Nanobody substitutions against a DUF3194 protein from Methanothermobacter

How does a nanobody hold a surface that mixes exposed backbone, greasy side chains and charges? This site on the DUF3194 domain-containing protein from Methanothermobacter paired a strand edge with a neighboring helix, so a binder had to cover hydrophobic surface while leaving polar groups with suitable partners. All structures and changes in binding described here came from computation, not experiment.

Target sequence: MKKLTKEDSDKIAKLLSTTIEKFIFSKISKKEIRDIDITIVLDYEKGLDVDISIELIPYESSKIEPEIVKEAINLAYKELDQHIQHLDAPP

Starting nanobody: EVQLVESGGGLVQPGGSLRLSCAASGGTFITNRMGWFRQAPGKEREFVAAINPYRGSTAYADSVKGRFTISADNSKNTAYLQMNSLKPEDTAVYYCAKLFRTSVVDWGQGTLVTVSS

Here is the predicted structure of the unmutated complex.
């Protein structure tokens, strides 16, 4: 796999964070969540490797199922795989 | 806050096997990796194995490659460490951990594994 530029890496990180936010807010009202802290780190040593962490910061009275966050991570990795396939596709 | 509960430790003869479990529950901070570390008496805590349950990728310390297998059941928030061909040198307290990159975010309480005849 061709090594990605800084611009390509930033596009991937933005794609994944946007995917995560859209999914979470499709399941949880914005009125229940004070903030979402998403951290995405890309490592290219042995091909592209991506680490994802998500912290949901709910308002005091809100209760949020952790499974929604895990589904968001799953979806982000699926989006990554699809995006990488497009990068390798012939013109 | 995340709670990590280990189980499966005990006394086993050299050449024997044990399977450790680590159940994770709760928490507002979800990371993509889980792992195992161990600490023998008088020694520093050392990395044993890690897994990304979302990708299935694993990493092992050289000292356990081919003998230990890490696995995970993400639907149960549980990681497992299958330890085969155990040696006296594997005697340690084994700690489950939640990881991001190489950093430990949360530690378990530990479970003792003793390998002795």

Numbering runs sequentially along each chain, without an antibody scheme. Target residues are always marked as such, and all others belong to the nanobody. Each mutant was built on and compared with the reference, meaning the best design up to that point.

1. N32Y replaced a CDR1 asparagine that hydrogen-bonded to target Asp51 and Tyr77 and paired its backbone with target Ile52. The mutant was predicted to bind far worse. No reliable pose emerged, perhaps because a ring was too large for this spot between strand and helix.

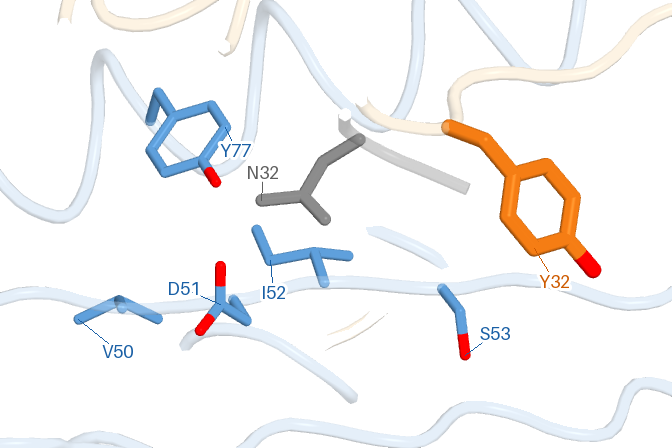
N32Y laid onto the earlier pose near target Asp51, Ile52 and Tyr77, with the old side chain gray, the new one orange and target residues blue. Each close-up shows one of several predicted models, with close polar atoms joined by dashes; a bond that most other predictions lack is treated as absent in the text.

2. I30Y/N32T changed that asparagine along with Ile30, which paired with the target Ile54 backbone and lay against target Val69 and Ile73. The pair was predicted to be beneficial and became the reference. Tyr30 kept those contacts and added target Lys70, while Thr32 hydrogen-bonded to target Ile52 and Tyr77 and rested against the latter. Fuller coverage of the helix may have helped, though neither substitution could be credited alone.

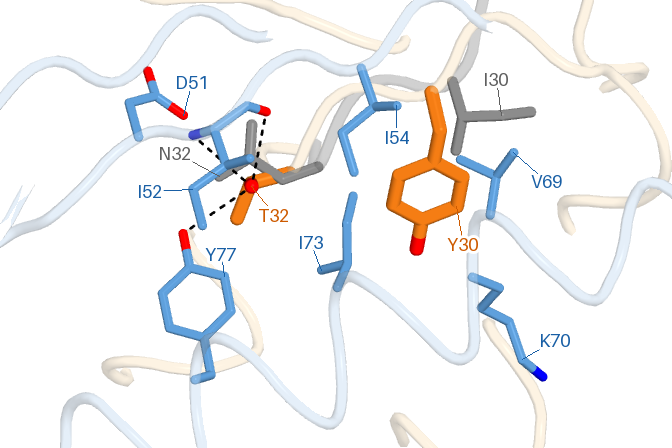
I30Y/N32T with target Ile52, Ile54, Val69, Lys70, Ile73 and Tyr77.

3. T32N/R101T restored the asparagine in place of Thr32, the partner of target Ile52 and Tyr77, and shortened Arg101 in CDR3, which touched target Val41 and bonded through its backbone to target Asp51. Predicted binding was worse. Thr101 preserved both contacts, whereas Asn32 lost the backbone pairing with target Ile52, making position 32 the likelier cause.

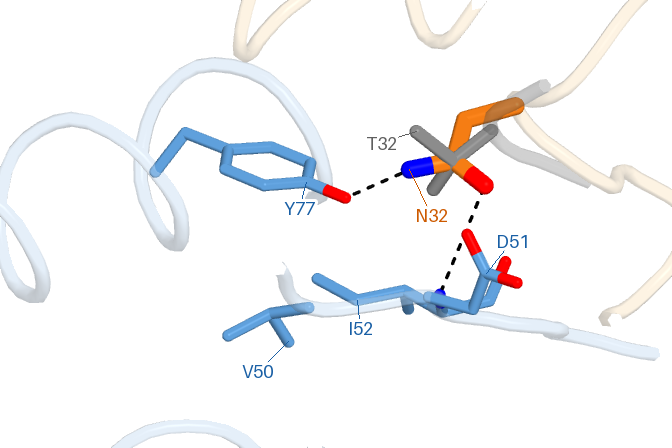
T32N beside target Val50, Asp51, Ile52 and Tyr77.

4. T31I/R55H altered Thr31, which sat against target Ser53, and Arg55 in CDR2, which formed a salt bridge with target Asp81 and contacted target Leu48, Asp49, Tyr77 and Leu80. This was predicted to be highly damaging. The pose shifted, Ile31 only grazed the strand, and His55 retained just target Tyr77. Histidine's shorter reach and usual lack of charge offered a plausible explanation, although Ile31 may have contributed.

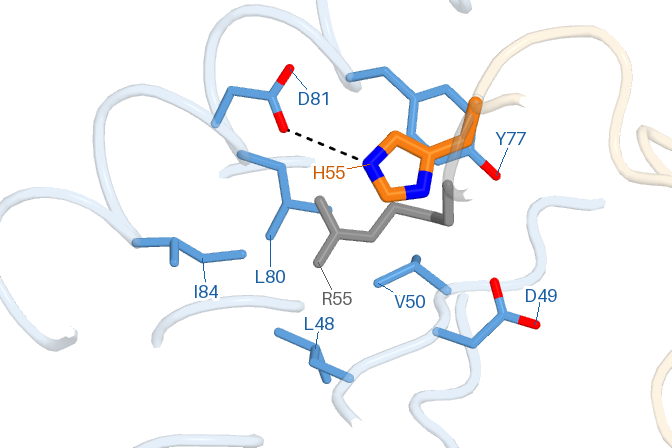
R55H among target Asp49, Tyr77, Leu80 and Asp81.

5. G27Q/N52R enlarged Gly27, which brushed target Pro66, and Asn52, which hydrogen-bonded to target Asp49 and the target Val50 backbone. The prediction was for much worse binding. The model found no convincing pose, so crowding by arginine and loss of glycine's flexibility both remained possible causes.

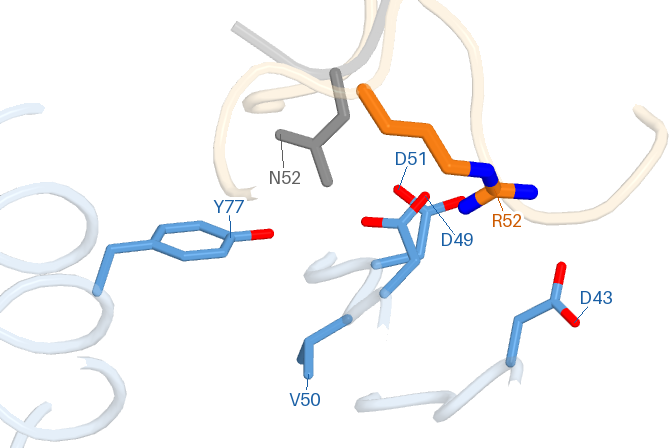
N52R laid onto the earlier pose near target Asp49, Val50, Asp51 and Tyr77.

6. T32N/V105N again exchanged Thr32, with its bonds to target Ile52 and Tyr77, this time alongside Val105, which had no stable target contact. The combination was predicted to be deleterious. Asn105 stayed off the interface, while Asn32 bonded to target Val50, Asp51, Ile52 and Tyr77. Elsewhere, Tyr30 lost target Lys70 and Arg101 lost its bond to target Asp51. Extra hydrogen bonds at position 32 apparently did not ensure a better overall fit.

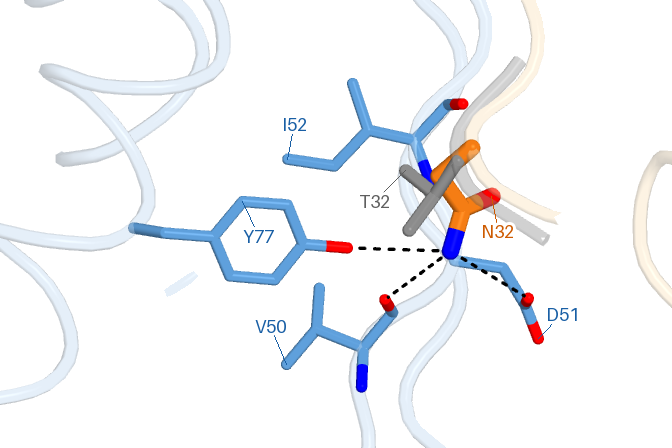
T32N with target Val50, Asp51, Ile52 and Tyr77.

7. R101T alone removed the long side chain next to target Val41, at the position whose backbone bonded to target Asp51. The mutant was predicted to bind better and became the reference. Threonine kept both interactions, suggesting that arginine's charge was dispensable. Tyr30 gained target Pro66, and Thr32 and Asn52 gained bonds to target Asp51 and Tyr77, respectively, although Thr28 and Phe29 lost some strand contacts. The result also pointed to T32N as the liability in mutant 3.

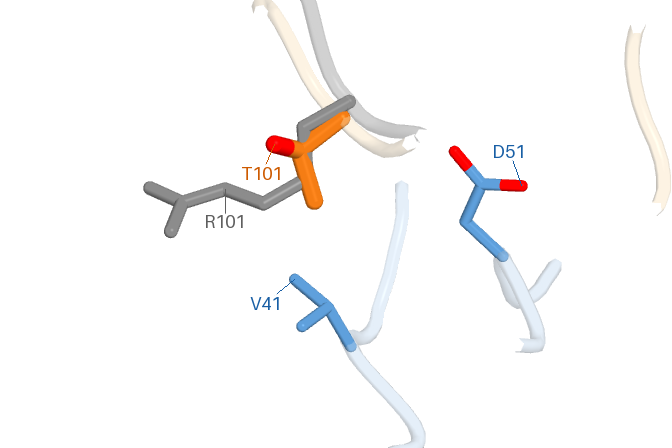
R101T beside target Val41 and Asp51.

8. T32W replaced a threonine that now bonded to target Asp51 and Ile52 and nestled against target Ile52, Ile73 and Tyr77. It was predicted to be strongly deleterious. Trp32 lay against target Lys70 and Ile73 and gave up the strand, while Arg55 lost a salt bridge to target Asp49. As with tyrosine, the ring probably could not fit where the small residue had.

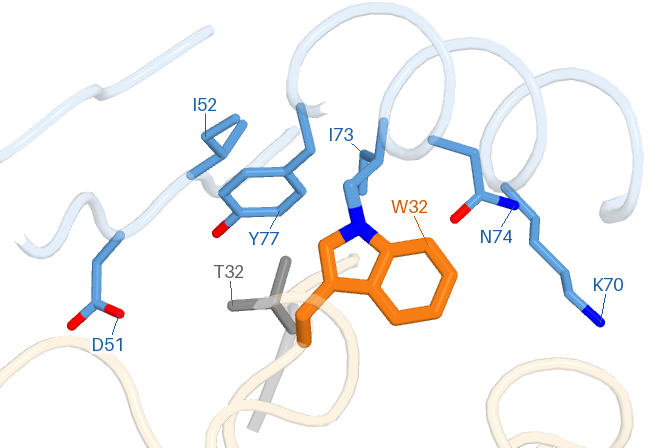
T32W with target Asp51, Ile52, Lys70, Ile73 and Tyr77.

9. R33N/T58M changed Arg33, a salt-bridge partner of target Asp51, and Thr58, which skimmed target Lys46. Together they were predicted to be damaging. Asn33 offered the aspartate only a neutral hydrogen bond, Thr32 lost its own bond to it, and Met58 made no lasting contact. The missing charge seemed the likelier cause.

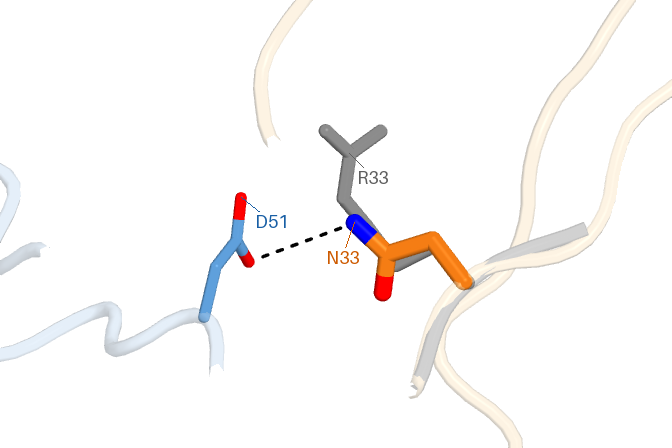
R33N facing target Asp51.

10. Y54E/T101H substituted Tyr54, which spread across target Lys70, Ile73, Asn74 and Tyr77, and Thr101, the neighbor of target Val41 and Asp51. Binding was predicted to be far worse. No dependable pose was obtained. Putting a carboxylate in place of a ring on a partly hydrophobic helix face was probably costly, but histidine's share was unknown.

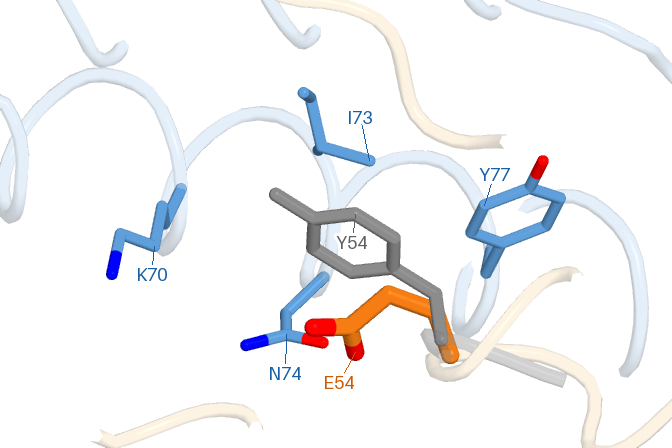
Y54E laid onto the earlier pose by target Lys70, Ile73, Asn74 and Tyr77.

11. R55N shortened the arginine that lay along target Tyr77 and formed salt bridges with target Asp49 and Asp81. This mutant was predicted to bind worse. Asn55 managed only a hydrogen bond to target Asp49, suggesting that serving both aspartates took length and positive charge.

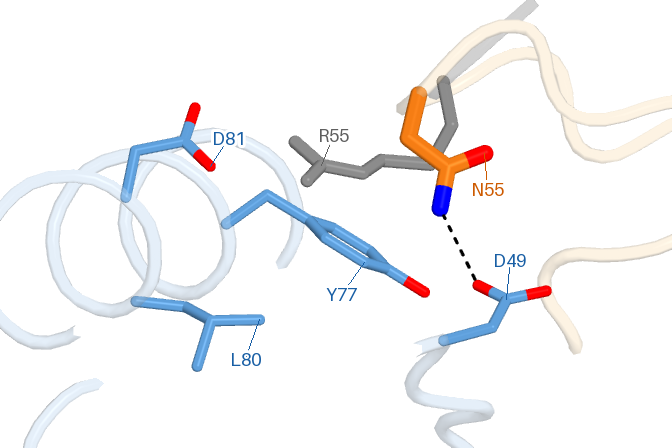
R55N among target Asp49, Tyr77, Leu80 and Asp81.

12. T31L exchanged the threonine resting on target Ser53. The substitution was predicted to be deleterious. Leucine touched the same serine and found no new partner, while Thr32 traded its bond to target Asp51 for one to the target Ile52 backbone, and Arg55 lost its salt bridge with target Asp49. The added bulk may have nudged the loops without covering anything useful.

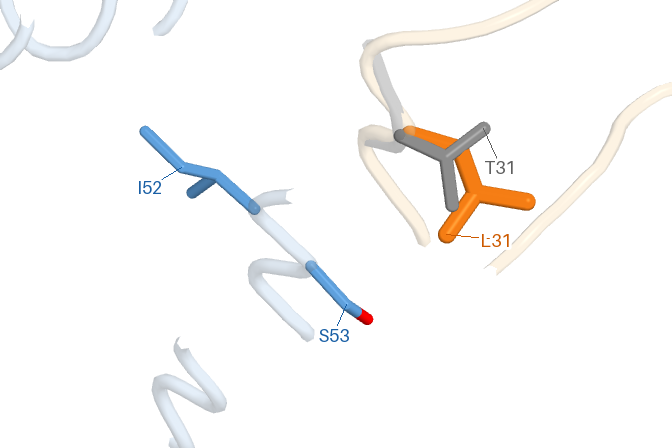
T31L next to target Ile52 and Ser53.

13. F29H/T32V changed Phe29, which leaned on target Glu55, and Thr32, which bonded to target Asp51 and Ile52 and touched target Ile73 and Tyr77. The pair was predicted to be advantageous and was carried forward as the reference. His29 kept target Glu55 and added a hydrogen bond to target Ser53, while Val32 retained only target Ile73. Histidine plausibly suited the polar strand face, and valine kept threonine's compact shape, but the contacts did not fully explain the gain or show which substitution produced it.

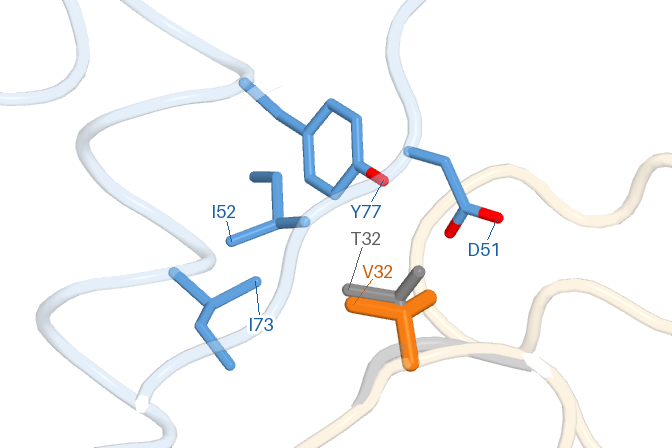
T32V with target Asp51, Ile52, Ile73 and Tyr77.

14. N52I replaced the asparagine that hydrogen-bonded to target Tyr77. Worse binding was predicted. Ile52 of the nanobody hardly reached that tyrosine, and His29 lost target Glu55. The hydrophobic side chain apparently gave up a useful polar bond for little packing in return.

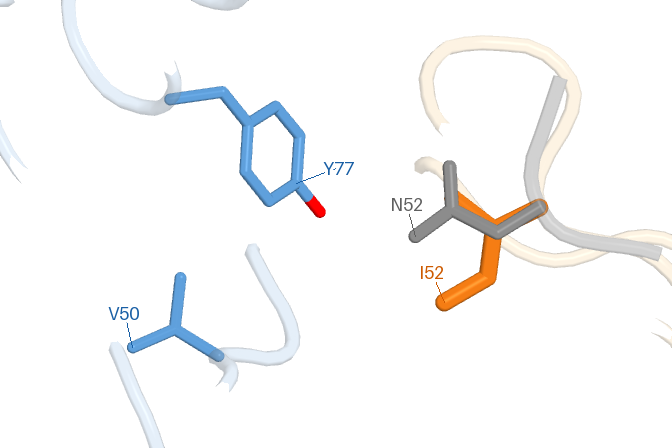
N52I near target Val50 and Tyr77.

15. Y30W/V32Y enlarged Tyr30, which covered target Pro66 and Val69, and Val32, which touched target Ile73. The mutant was predicted to bind much worse. Trp30 kept the backbone pairing with target Ile54 but moved onto target Lys70 and Ile73, and Tyr32 engaged target Ile73, Asn74 and Tyr77. Tyr54 meanwhile lost target Lys70, Ile73 and Asn74, so the new rings seemed to compete for surface that was already occupied.

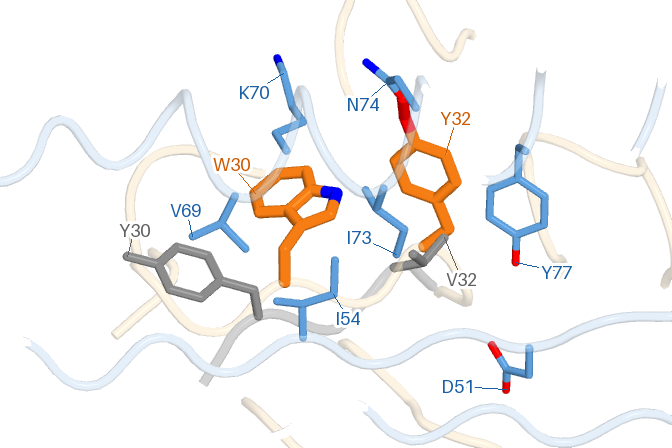
Y30W/V32Y against target Val69, Lys70, Ile73, Asn74 and Tyr77.

16. R55Y exchanged the arginine linking target Asp49 and Asp81 alongside target Tyr77. It was predicted to be severely damaging. Tyr55 still lay against target Asp49 and Tyr77, but the salt bridges vanished and the pose moved. Packing alone appeared unable to stand in for the charge.

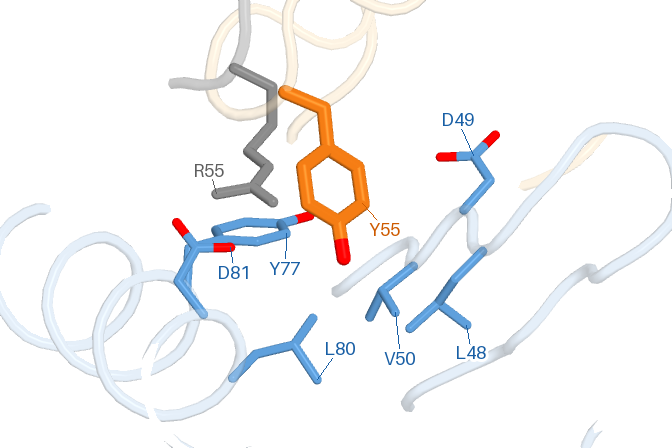
R55Y among target Asp49, Tyr77, Leu80 and Asp81.

17. Y30F/Y54D altered Tyr30, on target Pro66 and Val69, and Tyr54, on the target helix from Lys70 to Tyr77. The predicted effect was strongly deleterious. Phe30 reproduced its predecessor's contacts, but Asp54 held only target Tyr77. Together with mutant 10, this suggested that an acid was a poor replacement for the ring at 54, although neither mutant isolated that change.

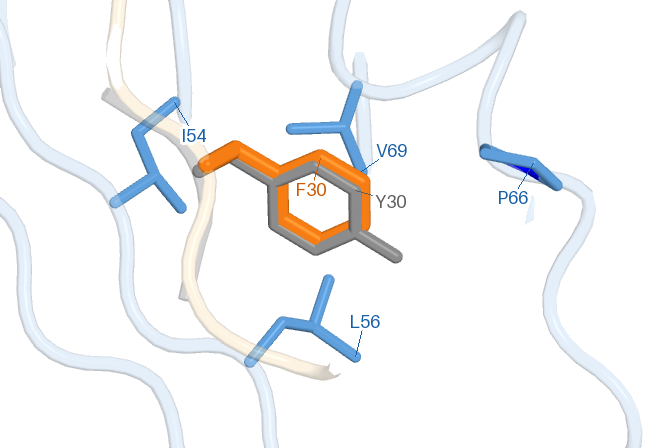
Y30F with target Ile54, Leu56, Pro66 and Val69.

18. R33K/F100L changed Arg33, paired with target Asp51, and Phe100, which covered target Thr39, Val41, Asp51, Ile52 and Ser53. Predicted binding was far worse. Lys33 formed salt bridges with target Asp49 and Asp51, while Arg55 lost target Asp49 and Leu100 lost target Ile52. Lysine may have drawn the aspartate away from Arg55, or leucine may have covered the sheet less well than a flat ring. The modest contact changes left the size of the drop unexplained.

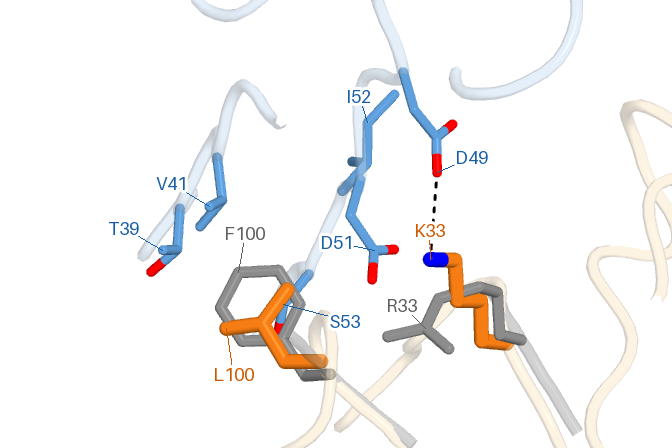
R33K/F100L with target Thr39, Val41, Asp49, Asp51, Ile52 and Ser53.

The best design overall was mutant 13. It carried F29H/I30Y/N32V/R101T relative to the start, had a confidently modelled interface and was predicted to bind far better than the starting nanobody.

Final sequence: EVQLVESGGGLVQPGGSLRLSCAASGGTHYTVRMGWFRQAPGKEREFVAAINPYRGSTAYADSVKGRFTISADNSKNTAYLQMNSLKPEDTAVYYCAKLFTTSVVDWGQGTLVTVSS

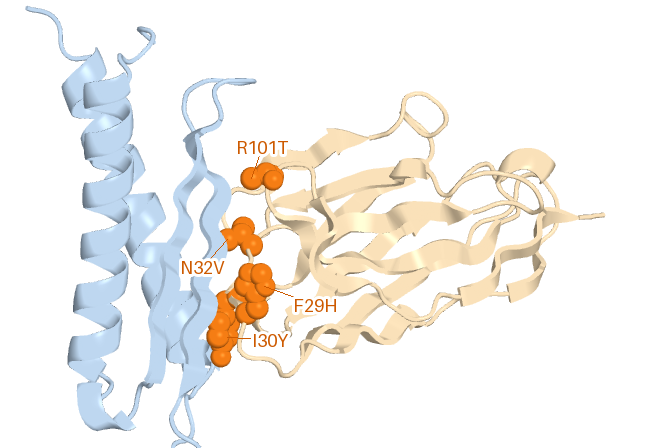
The whole final complex, with the target pale blue, the nanobody pale orange and side chains that differ from the start as orange spheres.

For this target, the predictions favored a CDR1 that paired with the strand edge, with the backbones of Thr28 and Tyr30 bonding to target Leu56 and Ile54. Aromatic rings covered the broad surfaces: Tyr30 and Tyr54 on the helix, and Phe100 on the sheet. Arg33 and Arg55 supplied positive charge to target Asp51 and to target Asp49 and Asp81, respectively, while His29 and Asn52 offered hydrogen bonds to target Ser53 and Tyr77. Compact side chains were preferred between these anchors, with threonine at 31 and 101 and valine or threonine at 32.

The predictions argued against large rings at 32, neutral residues at 55, and bulkier hydrophobic residues at 31 or 52. On the weaker evidence of paired substitutions, they also disfavored acids at 54 and changes to Arg33 or Phe100. New contacts tended not to pay when they came at the expense of a neighboring residue's hold on the target.